Student: The target is a MoaD/ThiS family protein from Lentisphaera.

Target sequence: MAHKVKLWGQLKHIAGEEYVEVSGAKTVKELVFHLAEQKTEISEMLLVDGQPNPSILVFVNDNQHLWENPTELQESDAITLMSPIAGG

Starting nanobody, numbered sequentially like the target: QVQLVESGGGVVQPGRSLRLSCAASGSTDSIFLSGWYRQAPGKQRELVASILSSSGTPNYADSVKGRFTISRDNSKNTMYLQMNSLKPEDTAVYYCYAILYYEPSPGVEELLQYWGQGTQVTVSS

Computed backbone of the complex, before any changes:
């Protein structure tokens, strides 16, 4: 199953795309790993020490994904990743 | 930009309750997402609860689900975390945070993250 992942913030800017299609992910964690492999220019933003970067915000539909809560993805899920920067 | 000020932390016995408050000032209409992180000694900061401004949809870590409730009072620009049935594992510094969404021109988005200074919660007998 494939997901059209929306990128916001610095992720979008560096990747040069608003949407990236990611296939074969059953969980948010797998989706982040697959995305990092597909878009190497944002890999270091997505992963820290080989694990998902907790500073990246992930939404499944309107619900913020919490990394301690394993979540299986469904075909219809809309995925958004956000990379905020420090406010002023 | 916003300023966030937490209050309500303290030392309590297991099974007791506390209510944390996070008062926001400044460009509060631009807040897209807000919530609470916590950090115990020697551990990484972890998200506890969040609330989406547009829908009011809350999300909770499994470790606090059923015990903690996040809410907002928009008339006071204040977010709350009601913490019931506290356990020693809940001992941490609790930080409120906010993400502001700003689009100064079409297709140019800025996501800015702001943090409070933290309030200590200690649960011990």

Tutor: Every structure and outcome here is a model's prediction, plausible but untested by experiment.

Student: The first step is L33Y+S50Q. The binder's L33 rests on target F59, and its S50 hydrogen-bonds to target Q64. What happens?

Tutor: Predicted binding is reduced, and the starting design remains the parent. The model finds no reliable pose. Both side chains grow, which may crowd this patch, but either could be responsible.

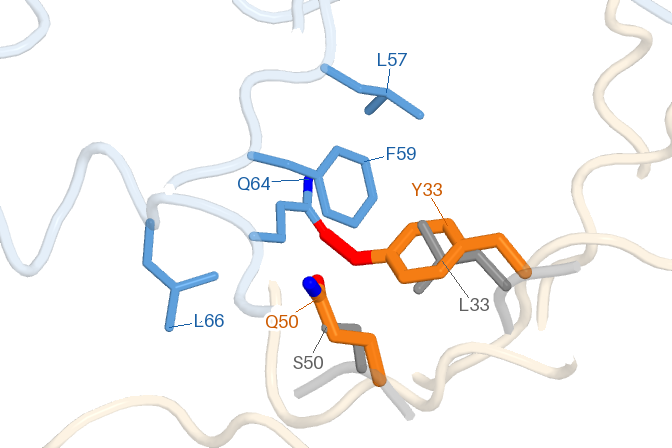
L33Y+S50Q near target L57, F59 and Q64, with old side chains gray, new ones orange and target residues blue. In every panel, a dashed line is a polar contact in that particular model; a bond that most other predictions lack is treated as absent in the text.

Student: What about I99H+Y101V+E110L in CDR3? I99 lies against target L57 and P84, Y101 meets target W8, and E110 has no steady partner.

Tutor: This is predicted to bind better and becomes the parent. H99 and V101 keep the same partners, L110 grazes target W8, Q10 and I85, and the binder's L111 gains target L57. The loop may settle better on this nonpolar surface, though no single mutation can take the credit.

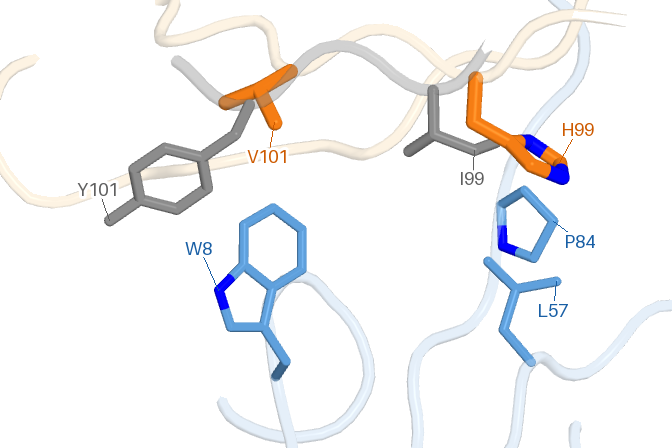
I99H+Y101V with target W8, L57 and P84.

Student: Next is T57Q+L112V. T57 in CDR2 brushes target N63, while L112 sits on target I85.

Tutor: Predicted binding is improved, so both mutations carry forward. The new residues keep those contacts, and the binder's L33 picks up target L57. Valine's branched shape may suit an extended backbone beside I85, but its effect is not isolated.

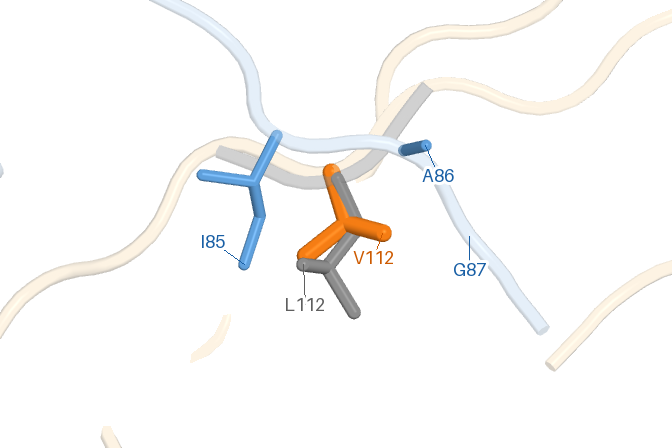
L112V beside target I85, A86 and G87.

Student: And L111R+Y114W? L111 nestles among target W8, L57, M82 and P84 and forms a backbone hydrogen bond with I85. Y114 covers target G87.

Tutor: It underperforms badly in silico, so the parent stays. No convincing complex emerges. Arginine probably pays heavily for bringing a charge into a hydrophobic pocket, although the larger tryptophan may contribute.

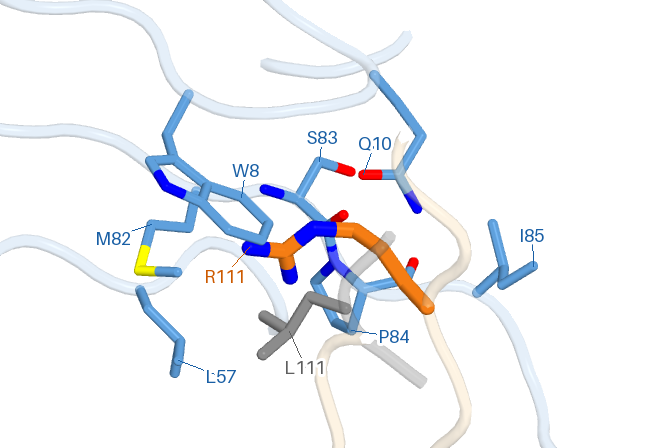
L111R overlaid on the parent's pose, among target W8, L57, M82 and P84.

Student: How does F32Y+L33A+Y114F fare? In CDR1, F32 contacts target F59 and M82, and L33 contacts target L57. Y114 still covers target G87.

Tutor: Predicted binding is sharply reduced, and the mutations are dropped. The pose becomes uncertain. Adding a hydroxyl at 32 and shortening 33 could both spoil nonpolar packing, and the change at 114 cannot be ruled out.

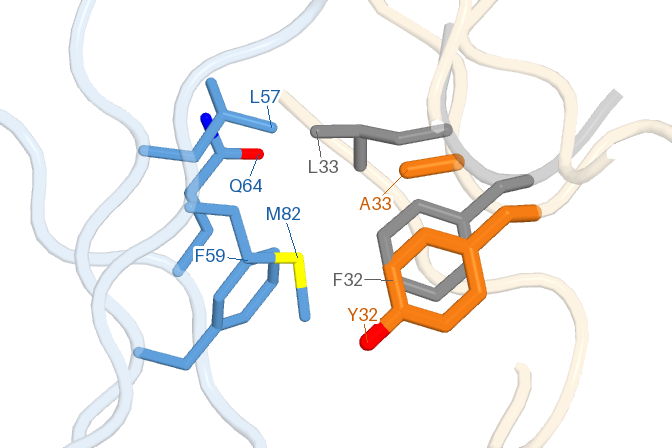
F32Y+L33A near target L57, F59 and M82.

Student: Now Q113L alone. The backbone of Q113 hydrogen-bonds to the backbones of target I85 and G87.

Tutor: It outperforms the parent in silico and replaces it. Leucine keeps that pairing, and farther away the binder's D62 gains a hydrogen bond to target N69. The glutamine amide seems dispensable, but the local contacts don't explain the gain.

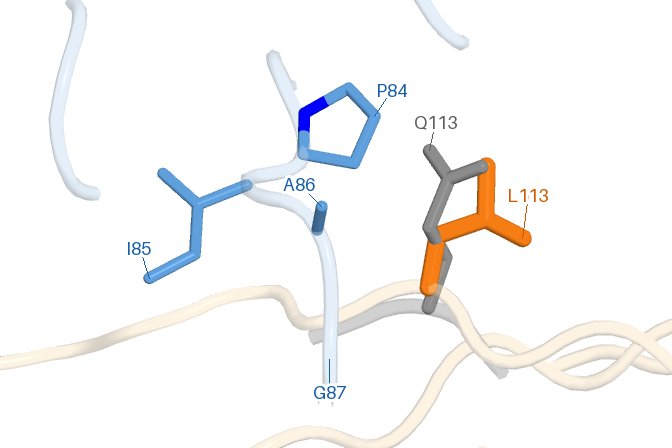
Q113L alongside target P84, I85 and G87.

Student: What follows from S50G+H99R+L113N? S50 bonds to target Q64, H99 leans on target L57 and P84, and L113 pairs with the target's backbone.

Tutor: The variant is predicted to bind far worse and is set aside. It has no trustworthy pose. Glycine removes a hydrogen-bonding hydroxyl, arginine brings charge to a nonpolar spot, and asparagine favors extended backbones less than leucine does. Any of these might matter.

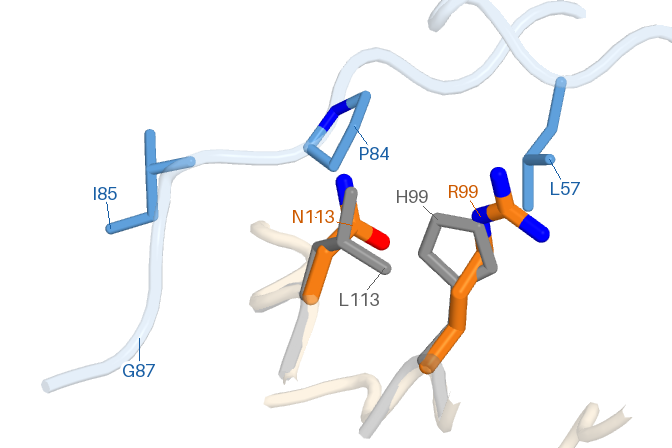
H99R+L113N overlaid on the parent's pose, with target L57, P84, I85 and G87.

Student: Then comes L33K+L110K. L33 now touches target L57 and Q64, and L110 just reaches target W8 and Q10.

Tutor: Predicted binding falls steeply, and the parent is retained. The model cannot place this variant with confidence. Lysine beside target L57 is a plausible culprit, while lysine at 110 might be repelled by target K12.

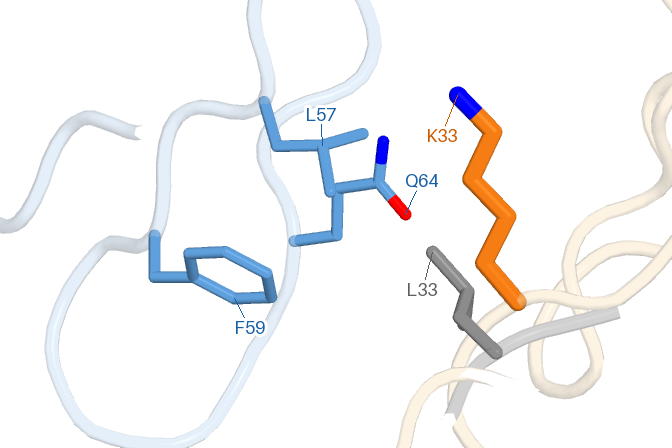
L33K near target L57, F59 and Q64.

Student: What of L33Y+V108I+L111I? L33 meets target L57 and Q64, V108 skims target H13, and L111 fills the pocket around target W8, L57 and M82.

Tutor: This greatly underperforms in silico and is not kept. Y33 hydrogen-bonds to target Q64, but the binder's S50 loses its own bond there, and F32 leaves target F59. I108 still skims H13. I111 gains target G9 but gives up L57 and S83. Neither 33 nor 111 now reaches L57, suggesting that shape matters as well as hydrophobicity.

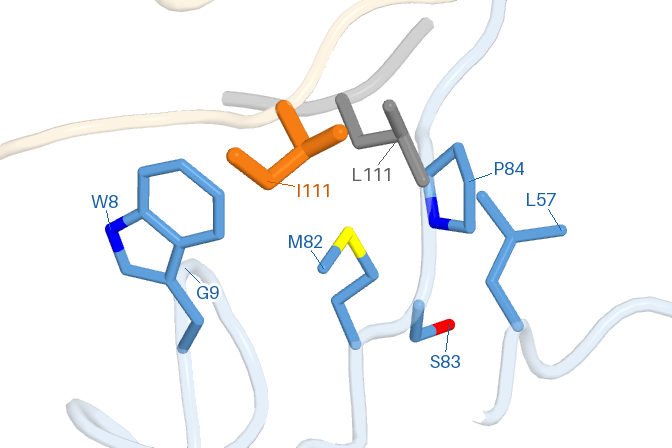
L111I among target W8, G9, L57, M82 and P84.

Student: How about Q57N? The binder's Q57 makes only glancing contact with target N63.

Tutor: It is predicted to bind worse, so glutamine stays. Asparagine has the same amide on a shorter arm and finds no steady partner. Reach may count even at this edge of the interface.

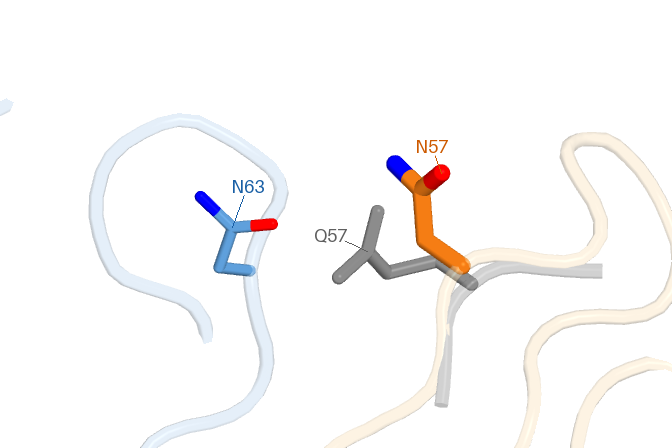
Q57N with target N63.

Student: And S50L+H99P+L111R? These replace the serine bonded to target Q64, the histidine on target L57 and P84, and the leucine in the pocket.

Tutor: Predicted binding is greatly reduced, and none is adopted. There is no dependable pose. Arginine again puts charge at a hydrophobic site, but leucine at 50 cannot make the serine's hydrogen bond and proline may distort CDR3, so the blame is unresolved.

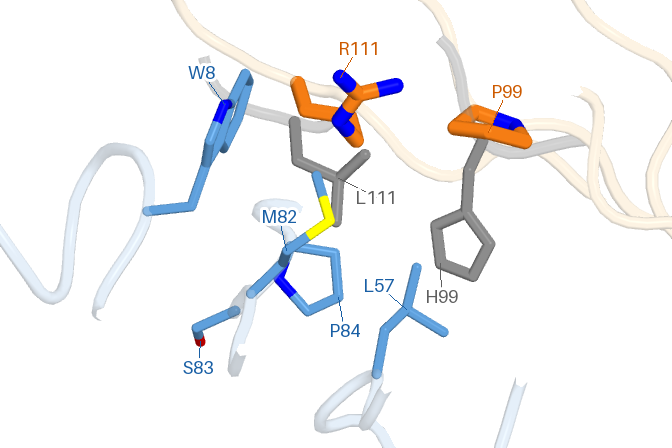
L111R+H99P overlaid on the parent's pose, with target W8, L57, M82 and P84.

Student: What does T28V do? T28 in CDR1 has no regular contact with the target.

Tutor: Predicted binding is essentially unchanged, and the parent keeps threonine. Valine finds no partner either, so trading a hydroxyl for a methyl here probably goes unfelt at the interface.

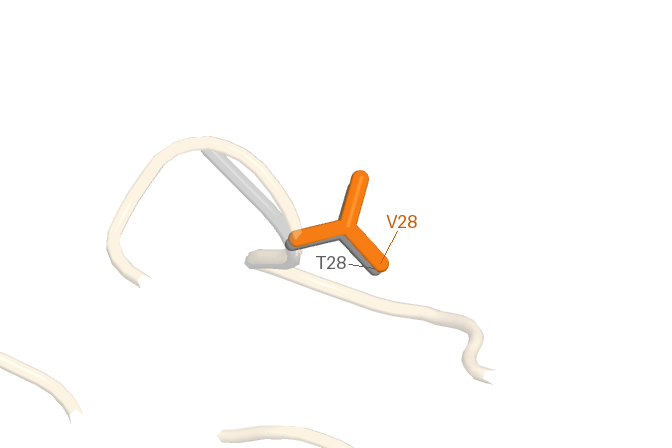
T28V, with no target residue close enough to draw.

Student: And V108L, where the valine lightly touches target H13?

Tutor: It performs about the same in silico and is not carried forward. Leucine does pack more fully against H13, but an added contact at the rim apparently offers little.

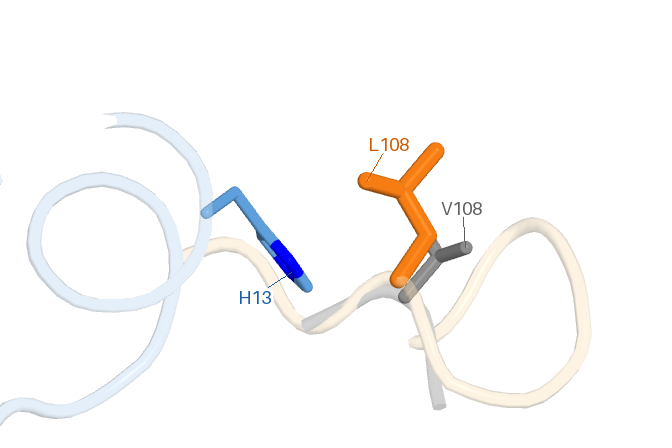
V108L beside target H13.

Student: Next, L52F+L111F+Y114S. L52 rests on target F59, L111 occupies the pocket beside target W8, and Y114 lies over target G87.

Tutor: This is predicted to bind much worse, leaving the parent in place. No clear binding arrangement appears. The phenylalanines may be too bulky for their sites, while serine removes the ring that covered G87.

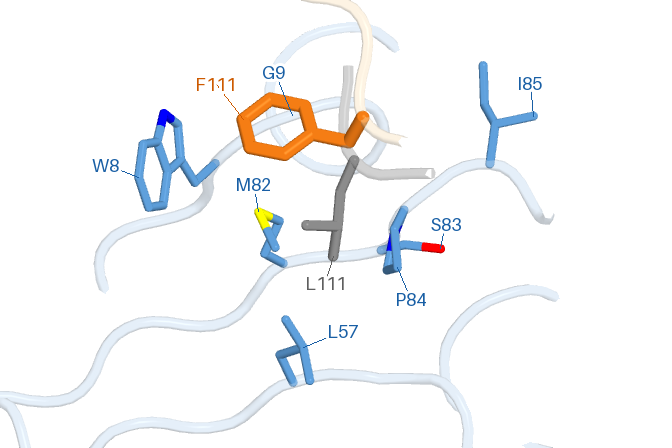
L111F among target W8, L57, M82 and P84.

Student: What about L113P? L113 makes the backbone hydrogen bonds to target I85 and G87.

Tutor: Predicted binding drops a long way, so leucine remains. Proline touches target P84, but the pairing disappears and the binder's Y114 comes off G87. Proline has no backbone NH to donate and restricts the chain's shape. As a lone mutation, it is good evidence that this pairing matters.

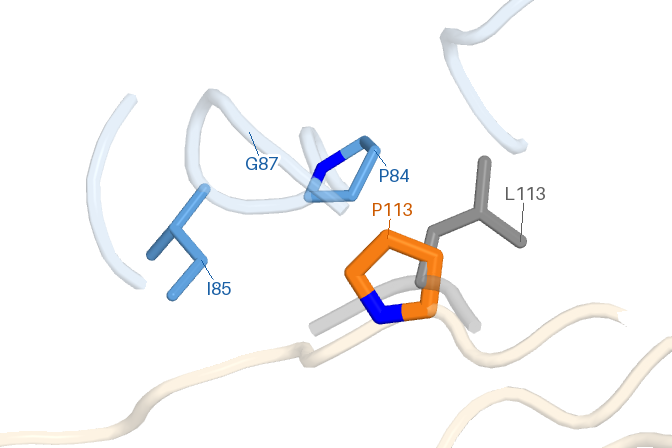
L113P near target P84, I85 and G87.

Student: How does L110G+L111D+V112F turn out? L110 grazes target W8 and Q10, L111 fills the pocket, and V112 sits on target I85.

Tutor: It underperforms severely in silico and is discarded. The model settles on no credible pose. Burying aspartate in the pocket is likely costly, and a flexible glycine and bulky phenylalanine on either side may further unsettle the paired backbone.

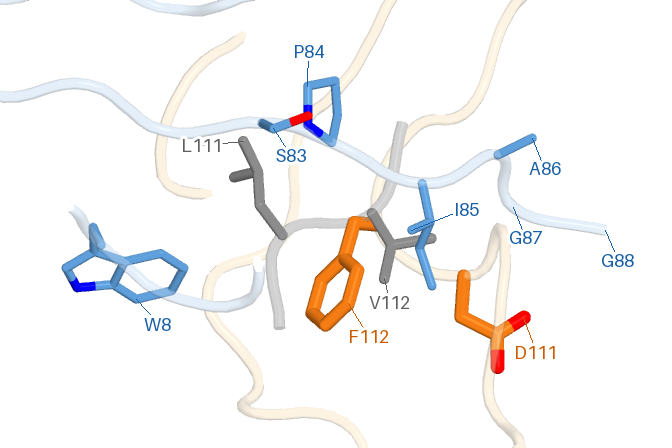
L111D+V112F overlaid on the parent's pose, with target W8, P84, I85 and G87.

Student: Then E109D+L110E. E109 lies against target W8 and forms a salt bridge with target K12, while L110 brushes W8 and Q10.

Tutor: Predicted binding is reduced, and the parent stands. D109 keeps both interactions and adds a hydrogen bond to target H13 involving the backbone, while E110 only skims W8. However, the binder's framework loses backbone hydrogen bonds to target E68 and N69. The shorter acid might shift the whole nanobody, or leucine may simply suit 110 better.

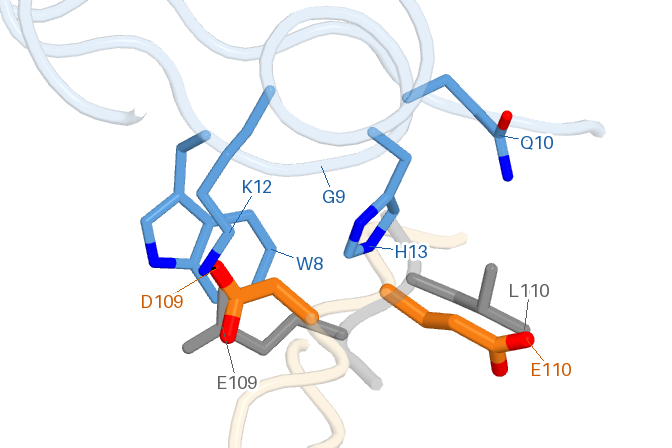
E109D+L110E with target W8, Q10, K12 and H13.

Student: What happens with F32Y by itself? F32 packs against target F59 and M82.

Tutor: It is predicted to bind far worse, so phenylalanine is kept. Tyrosine holds the same partners, but the binder's L52 loses target F59, and its E46 approaches the like-charged target E68. The added hydroxyl probably fits poorly in this nonpolar patch and nudges the binder aside. It could also account for much of the earlier loss with F32Y+L33A+Y114F.

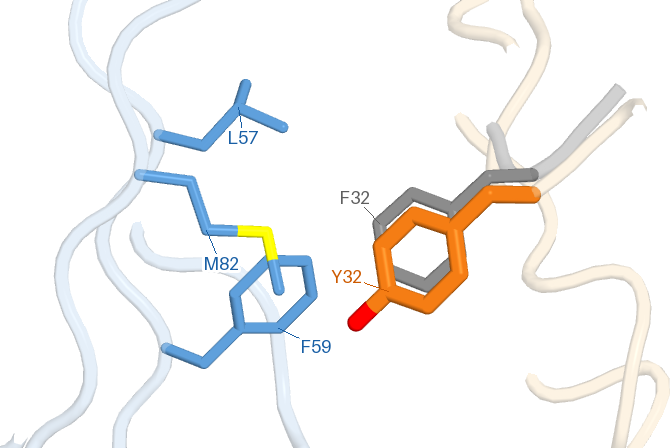
F32Y with target L57, F59 and M82.

Student: And G107R+L110P? G107 hydrogen-bonds through its backbone to target H13, and L110 lightly contacts target W8 and Q10.

Tutor: Predicted binding is much reduced, and neither mutation is kept. P110 packs against W8, but R107 has no steady partner and the binder's L111 loses target L57. Replacing glycine and introducing proline both restrict the backbone, which may reshape the loop.

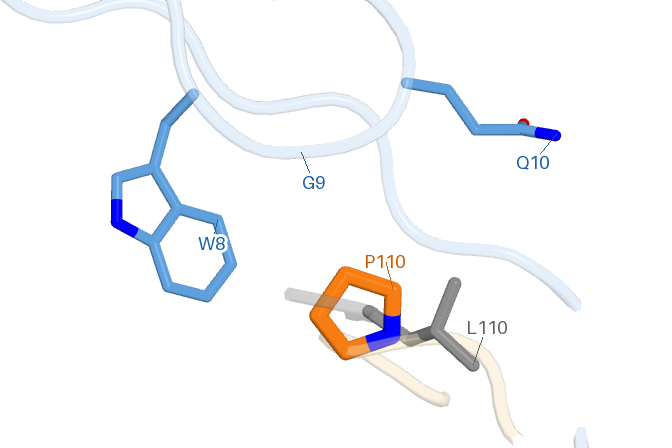
L110P near target W8, G9 and Q10.

Student: Which design comes out best overall?

Tutor: The one carrying T57Q+I99H+Y101V+E110L+L112V+Q113L. It is predicted to bind far better than the start, with a confidently modelled interface.

Its sequence: QVQLVESGGGVVQPGRSLRLSCAASGSTDSIFLSGWYRQAPGKQRELVASILSSSGQPNYADSVKGRFTISRDNSKNTMYLQMNSLKPEDTAVYYCYAHLVYEPSPGVELLVLYWGQGTQVTVSS

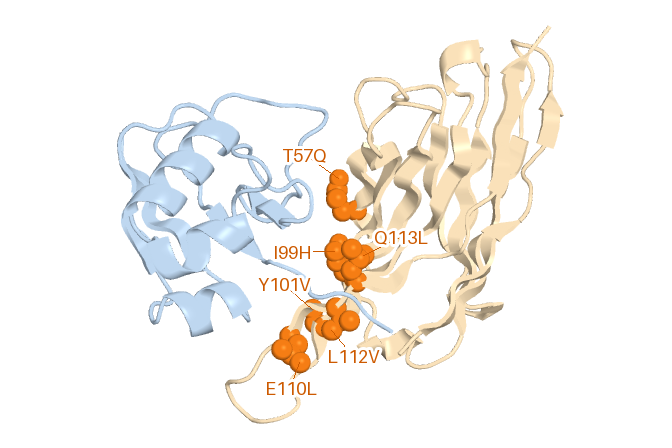
The whole final complex, target pale blue and binder pale orange, with side chains that differ from the start as orange spheres.

Student: So what does this target want from a binder?

Tutor: The predictions favor leucine at binder position 111, in the pocket of target W8, L57, M82 and P84, and an extended backbone at 111 to 113 that pairs with target I85 and G87. Around that core, the best design has H99, V101, L110, V112 and L113, with Y114 covering target G87.

They also favor nonpolar F32, L33 and L52 on the patch formed by target L57, F59 and M82. Polar contacts lie around the edges: binder S50 with target Q64, Q57 reaching toward N63, E109 with K12, G107 with H13, and the framework with E68 and N69. Binder positions 28 and 108 tolerate the conservative changes tried.

The clearest things to avoid are tyrosine at 32, proline at 113 and shortening Q57 to asparagine. The predictions also argue against charge or a different shape at 33 and 111, and against replacing S50, though that evidence comes only from combined mutations.